# Binding the strands and loops of a Glycomyces CdiI domain

An asparagine in a loop, directly beside a strand phenylalanine, marks this site on the CdiI C-terminal domain-containing protein from Glycomyces. The pair places hydrogen-bonding groups next to a hydrophobic surface. Every structure and outcome here is a computational prediction, and none comes from an assay.

Target sequence: MLTITASTLDAAANGYFTGCLRFPDGEVEYFRSSLGHWSVERYAASWRAQFAALRRGASVAVLFTGVEDPRSANFVTGWVVYRPGDGFLYLQERLFLDSQLPVGWELRDLGRTVGERTTVTEDGHAVAEWRVRLADIDPQRTVVVTGGVI

Starting binder, a 92-residue miniprotein: MARDEWEELRLPNGRRFILDDDDDFTREEFFEIMEFLEELFGENPEQGGVSVRSLIRAFQELLEENDRVSKREIEQFILFLLRQFRRGRRRR

Modelled complex:
Amino acid sequence: MLTITASTLDAAANGYFTGCLRFPDGEVEYFRSSLGHWSVERYAASWRAQFAALRRGASVAVLFTGVEDPRSANFVTGWVVYRPGDGFLYLQERLFLDSQLPVGWELRDLGRTVGERTTVTEDGHAVAEWRVRLADIDPQRTVVVTGGVI
Amino acid sequence: MARDEWEELRLPNGRRFILDDDDDFTREEFFEIMEFLEELFGENPEQGGVSVRSLIRAFQELLEENDRVSKREIEQFILFLLRQFRRGRRRR
């Protein structure tokens, strides 16, 4: 099963939470998420909504991991999740520079701007990508918020 | 410095970078960081589906609209790049 977890253990000290994606094979990818604009609960709610959209047939979703005030933010970070319809989800971590997004872009529409899935960079290097089954997302268990170590 | 909130990042080539969590970086400090990252990634420039050089250039262009980038943004940017670098050395 795939999970995305937010740990609030360090949040009061740093203004960030530590998060991770845990893949079905046991691999873990850590990230840190700013709490300057969104709360932990807002990140978790966004993740739940994106997973629900994927389960309902969306071809792409973005699990946001770095959100600041859009009036002043230089970038947003997140995991793009592609659903091409083969029974799998393909995950790639992305950073979205404000200068490279359409004027007036909104978070809810960012999935429409990410373009088609690519597996090779312009210079021929393999894209870091994770593959999971669609069945590996469980609406009840995929998003976790904890006060503990992850 | 004796501040509890200072952070130190240890990069793969052994260099250290200290983040001060109560300051925005100056333009000069930011360019030093970017030059360091370009040197680091110059041997492995294309990681994680995004050209690191293109990302650094685009970030520099964003800063032409602002005199400062927040410490949070610099930390997130550096941690993102480090994750891409580490992934380029691992096989999937």
């Amino acid at each position: 099963m795939l999970t995305i977890t937010a740990s609030t253990l360090d949040a009061a000290a740093n203004g960030y939470f530590t998060g991770c994606l845990r893949f079905p094979d046991g691999e873990v990818e850590y990230f840190r998420s700013s709490l300057g604009h969104w709360s932990v609960e807002r990140y978790a709610a966004s993740w739940r909504a994106q997973f629900a959209a994927l389960r309902r047939g969306a071809s792409v979703a973005v699990l946001f991991t770095g959100v600041e005030d859009p009036r002043s933010a230089n970038f947003v970070t997140g995991w793009v999740v592609y659903r091409p319809g083969d029974g799998f989800l393909y995950l790639q971590e992305r950073l979205f520079l404000d200068s490279q997004l359409p004027v007036g872009w909104e978070l809810r529409d960012l999935g429409r701007t990410v373009g088609e899935r690519t597996t090779v960079t312009e210079d021929g290097h393999a894209v870091a990508e994770w593959r999971v089954r669609l069945a590996d997302i469980d609406p009840q268990r995929t998003v976790v918020v904890t006060g503990g170590v992850i | 410095m004796a501040r509890d909130e200072w952070e130190e990042l240890r990069l793969p080539n052994g260099r250290r970078f200290i983040l001060d969590d109560d300051d925005d970086f100056t333009r000069e400090e930011f360019f030093e960081i970017m030059e360091f990252l370009e040197e680091l990634f110059g041997e492995n420039p294309e990681q994680g589906g995004v050209s690191v050089r293109s990302l650094i250039r685009a970030f520099q262009e964003l800063l032409e609209e602002n005199d400062r980038v927040s410490k949070r943004e610099i930390e997130q940017f550096i941690l993102f790049l480090l994750r891409q670098f580490r992934r380029g050395r691992r096989r999937r």

The binder's Phe59, on helix 2, and Phe77, on helix 3, lie against target Phe75, while helix 3 arginines pair with target glutamates. Each round edits the template, meaning the best binder so far, and is judged against it.

## Helix 3 along the strands

Round 1 makes Arg72→Tyr + Gln84→Ile, and predicted affinity is on par with the template. Tyr72 turns a glancing contact into packing against target Ser34 and Glu68, with a hydrogen bond to the Ser34 backbone. Ile84 gives up the hydrogen bond to target Glu93. Gain and loss may cancel, and neither edit is kept.

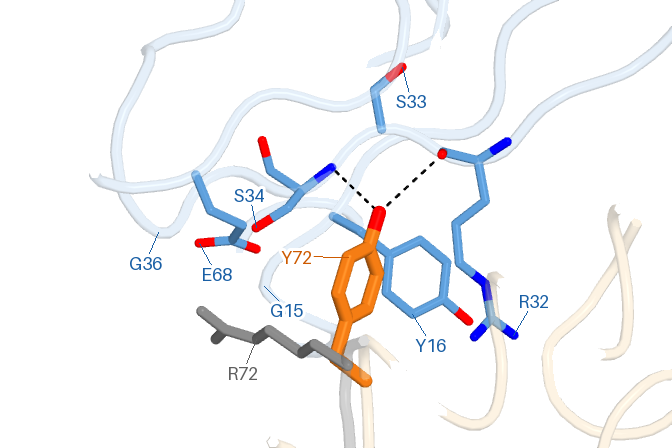
Arg72→Tyr near target Tyr16, Ser34 and Glu68, with the old side chain gray, the new one orange and target residues blue. The close-ups each come from a single predicted structure, whose polar contacts are dashed; some don't hold up in repeat predictions, and the text doesn't count them.

In round 2, Glu7→Ser + Glu46→Thr + Glu75→Ser + Phe80→Ile is predicted to make a far weaker binder. Glu7 and Glu46 only graze the target in the template, but Glu75 forms a salt bridge with target Arg32, and Phe80 covers target Glu93, Arg94 and Leu95. The variant cannot be placed reliably, so its contacts are unknown, and it is dropped.

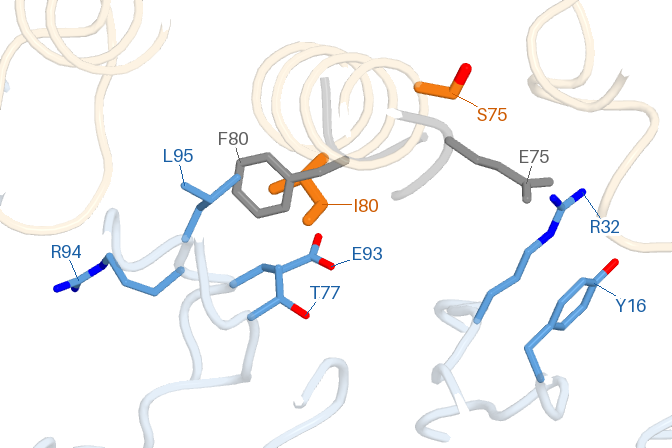
Phe80→Ile and Glu75→Ser near target Arg32, Glu93, Arg94 and Leu95.

## Helix 2 and the Asn74 loop

Bearing Leu62→Gln, the round 3 binder is predicted to bind more strongly. On helix 2, leucine merely rests against target Asn74. Glutamine hydrogen-bonds to the target backbone at Asn74, Asp98 and Ser99, and to the Asn74 and Ser99 side chains. Its amide both donates and accepts, which probably suits this polar gap between two loops. This becomes the template.

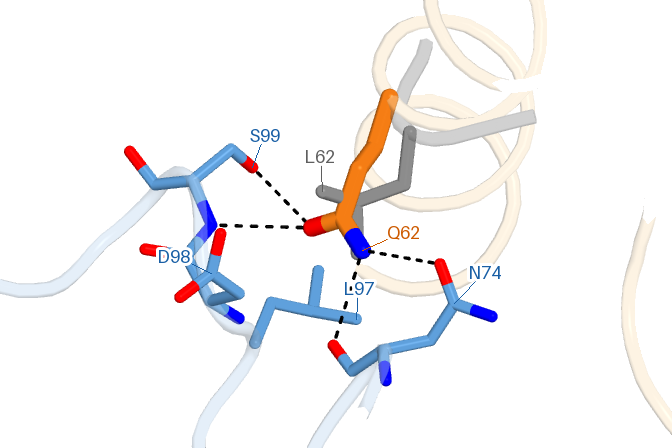
Leu62→Gln among target Asn74, Leu97, Asp98 and Ser99.

Round 4, Glu7→Gln + Leu55→Met + Phe80→Gln + Arg90→Ile, gives a modelled interface that is likely worse. Met55 keeps target Leu95 but loses Leu97, Gln80 no longer reaches target Arg94, and Ile90 forfeits the salt bridge to target Glu29. Gln7 only brushes the target. The losses cannot be separated, and the template stands.

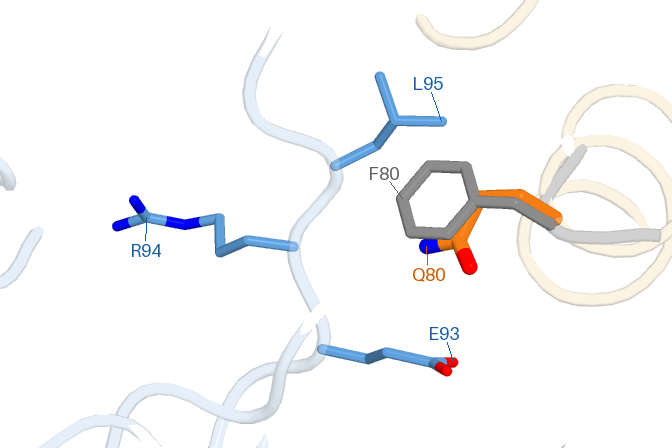
Phe80→Gln over target Glu93, Arg94 and Leu95.

In round 5, Met1→Ile + Ala58→Met + Leu63→Ala + Glu73→Leu lowers predicted binding. Leu73 still touches target Asn74 and Phe75 but cannot make glutamate's hydrogen bonds to Asn74. The pose shifts, and binder Gln62 loses its bond to that side chain too. Ile1 leaves the target's C-terminus, Ala63 stays marginal, and Met58 gains packing against target Leu97 and Gln100. The weakened Asn74 network is a plausible cause, and nothing is kept.

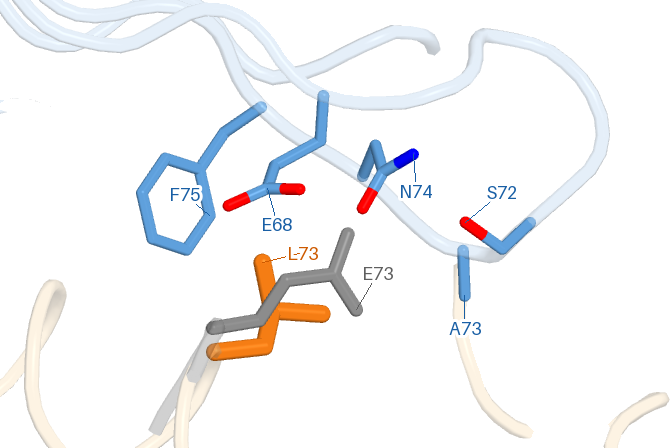
Glu73→Leu beside target Ala73, Asn74 and Phe75.

## Arg32 and the Glu93 strand

With Glu5→Val + Gln47→Ser + Glu75→Val + Leu79→Glu in round 6, the binder's hold is expected to tighten. Ser47, in a loop, settles against target Gln92 and Arg94 and hydrogen-bonds to the Glu93 backbone, where glutamine has no lasting contact. Glu79 replaces simple packing against target Arg32 with a salt bridge, which Glu75 no longer supplies in the template. Val5 and Val75 make little or no contact. Either polar gain could be responsible, and all four edits enter the template.

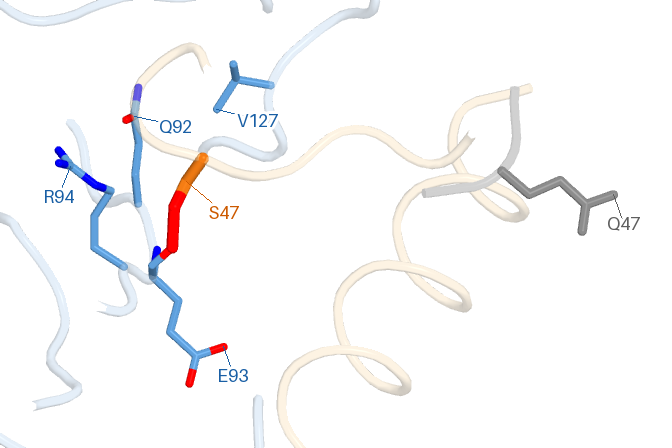
Gln47→Ser near target Gln92, Glu93 and Arg94, with the old binder superimposed on the new pose.

Round 7 makes Ala2→Arg + Glu7→Asp + Phe59→Leu + Arg87→Ile, and computed affinity declines. Leu59 keeps target Leu97 but loses Asn74 and Phe75. Ile87 gives up salt bridges to target Glu29 and Glu93, along with packing against Trp79, Ala128 and Trp130. Arg2 and Asp7 have no stable contacts. Either loss could matter, and the set is discarded.

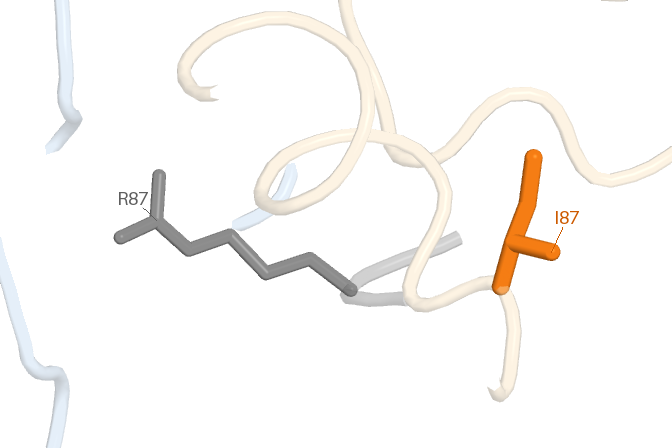
Arg87→Ile, with the old binder superimposed on the new pose and no target residue close enough to show.

In round 8, Asp23→Arg is predicted to leave the binder about equally potent. Neither side chain at this loop position engages the target, which probably explains why reversing the charge matters so little. The template is unchanged.

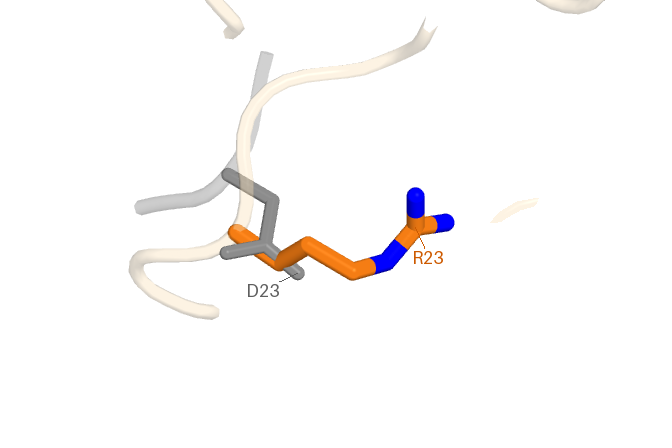
Asp23→Arg, with no target residue close enough to show.

Carrying Phe80→Asp, the round 9 binder is predicted to bind far less strongly. The ring's packing across target Glu93, Arg94 and Leu95 disappears, and a negative charge now sits close to Glu93. Lost packing and repulsion probably compound, despite a new salt bridge from binder Asp4 to target Arg32. Phe80 stays.

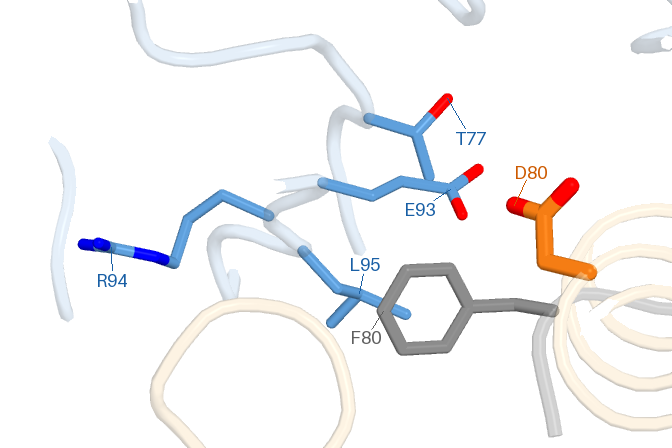
Phe80→Asp over target Glu93, Arg94 and Leu95.

Round 10, Phe30→Val + Arg87→Ala, gives a modelled interface that is likely about equal to the template's. Position 30, on helix 1, stays off the target. Ala87 loses both salt bridges and only skims target Ala128 and Trp130, while binder Arg83 adds packing against Glu93. Arg87 thus seems less important than its contacts suggest, perhaps because exposed salt bridges compete with water. Neither edit is adopted.

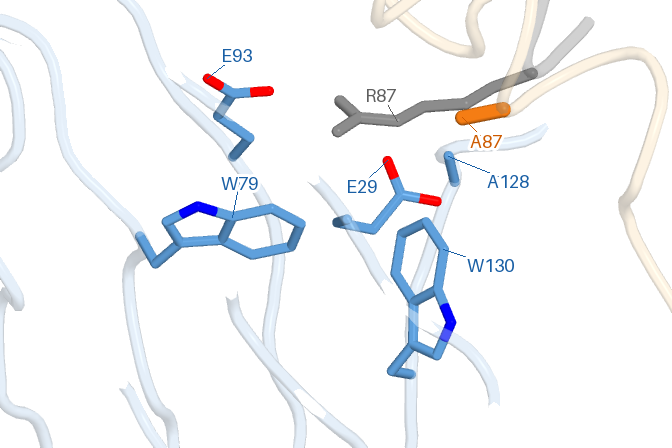
Arg87→Ala near target Glu29, Trp79, Glu93, Ala128 and Trp130.

## The binder's loops and the Phe75 patch

In round 11, Ala2→Ser keeps predicted binding steady. The binder's N-terminus trades a faint contact with target Arg32 for a backbone hydrogen bond to target Asp10. A chain end may be too mobile to profit from this, and the template stands.

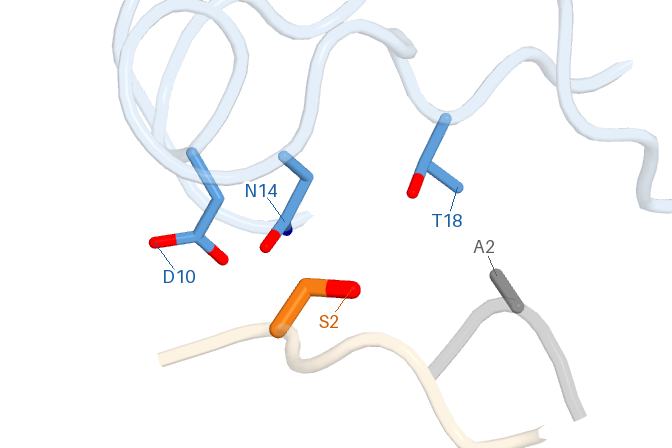
Ala2→Ser near target Asp10, Asn14 and Thr18, with the old binder superimposed on the new pose.

With Asp21→Asn + Phe59→Leu in round 12, the hold is expected to loosen. Position 21 has no lasting target contact in either form. Leu59 again retains only target Leu97, losing Asn74 and Phe75. The missing ring is the likeliest cause, and it could also account for round 7. Both edits are dropped.

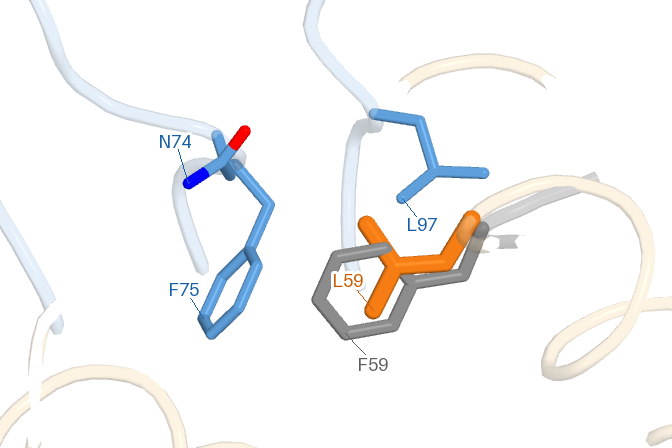
Phe59→Leu beside target Asn74, Phe75 and Leu97.

Round 13 makes Gly49→Ala + Ser51→Gln + Glu73→Val + Glu79→Ile, and affinity falls in silico. Ala49 loses a backbone hydrogen bond to target Glu122, and Ile79 loses the Arg32 salt bridge, though Gln51 gains a hydrogen bond to target Asp123. Val73 keeps its packing but cannot bond to target Asn74. As in round 5, the pose shifts and binder Gln62 releases the Asn74 side chain, suggesting that Glu73 helps position the binder. The template remains.

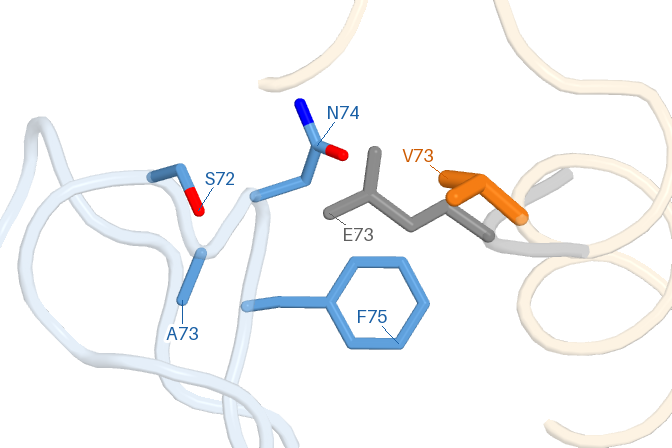
Glu73→Val beside target Ala73, Asn74 and Phe75.

In round 14, Asn44→Asp + Gly48→Asn + Gln62→Leu + Asn66→Asp is predicted to make the binder less potent. The three loop edits involve weak contacts at most. Leu62 trades the whole hydrogen-bond network for packing against target Asn74, and binder Phe59 loses target Asn74 and Leu97. The result mirrors round 3, and the edits are discarded.

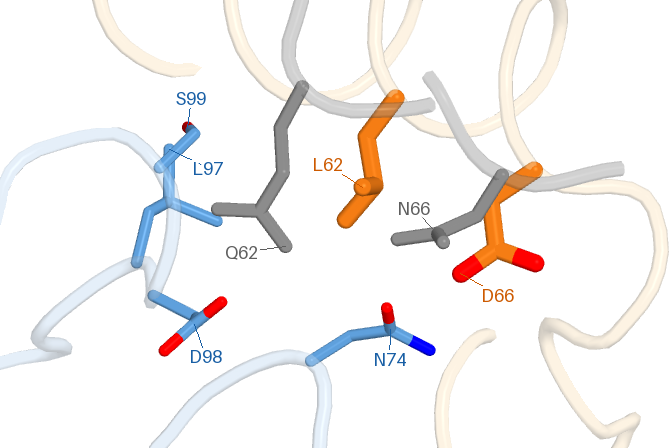
Gln62→Leu and Asn66→Asp near target Asn74, Leu97, Asp98 and Ser99.

## The Tyr16 edge and the Val127 loop

Bearing Ala58→Leu + Arg72→Val + Phe80→Thr + Arg92→Ser, the round 15 binder is modelled as binding less strongly. Val72 loses hydrogen bonds to target Gly15 and Ser34 and packing against Tyr16, while Thr80 reaches only target Leu95. Ser92 loses a faint contact. Leu58 gains target Leu97 and Gln100, but binder Leu55 and Gln62 both leave Leu97. The shorter side chains at 72 and 80 are plausible causes, and nothing carries forward.

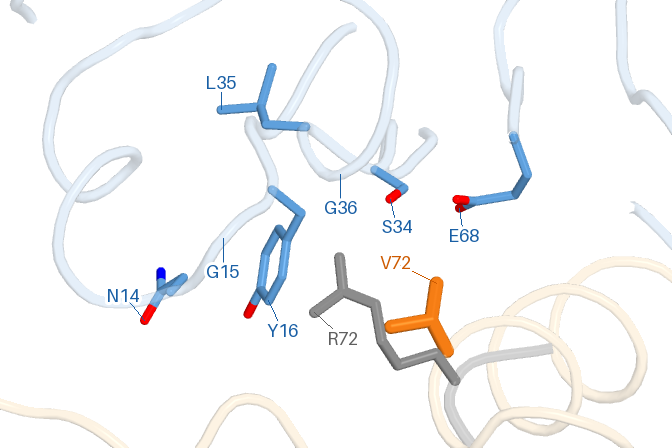
Arg72→Val near target Gly15, Tyr16, Ser34 and Glu68.

Round 16, Glu7→Asp + Glu46→Leu, gives a modelled interface that is likely better. Asp7, like the glutamate, has no stable contact, and Leu46 only grazes target Val127, one of several residues Glu46 brushes. Neighbouring Ser47 gains a hydrogen bond to target Gln92, but the edited residues' own contacts do not explain the improvement. Both edits are kept.

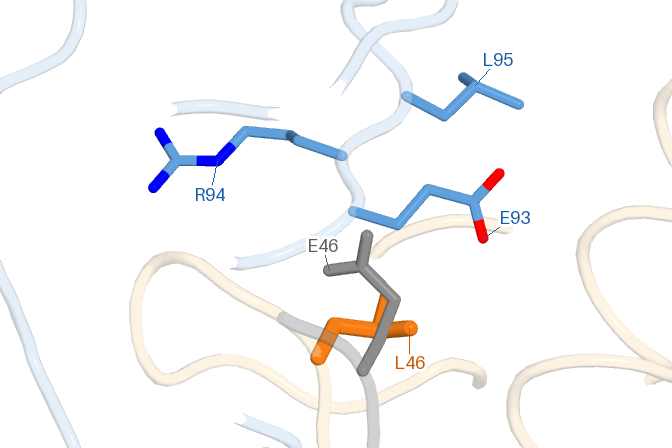
Glu46→Leu near target Glu93, Arg94 and Leu95.

## What the site favors

The best design combines the edits of rounds 3, 6 and 16. It is predicted to bind far better than the start, with a confidently modelled interface.

Final binder: MARDVWDELRLPNGRRFILDDDDDFTREEFFEIMEFLEELFGENPLSGGVSVRSLIRAFQEQLEENDRVSKREIVQFIEFLLRQFRRGRRRR

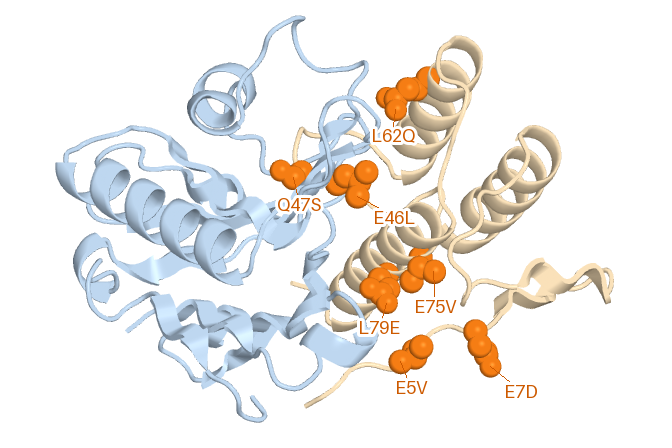
The whole final complex, with the target pale blue, the binder pale orange and side chains that differ from the start as orange spheres.

The predictions favor aromatic rings at binder positions 59 and 80, against target Phe75 and the Glu93 to Leu95 strand, with Leu55 and Phe77 completing the hydrophobic patch. Around target Asn74 they favor hydrogen-bonding side chains: glutamine at 62, the only gain isolated by a single edit, and probably glutamate at 73. Ser47 against the strand and Glu79 opposite target Arg32 are supported only as part of a group. Binder positions 2, 23 and 87 appear to tolerate some change.

The predictions argue against a negative charge at 80, beside target Glu93, and suggest avoiding smaller side chains at 59 or 80 and nonpolar ones at 62 or 73.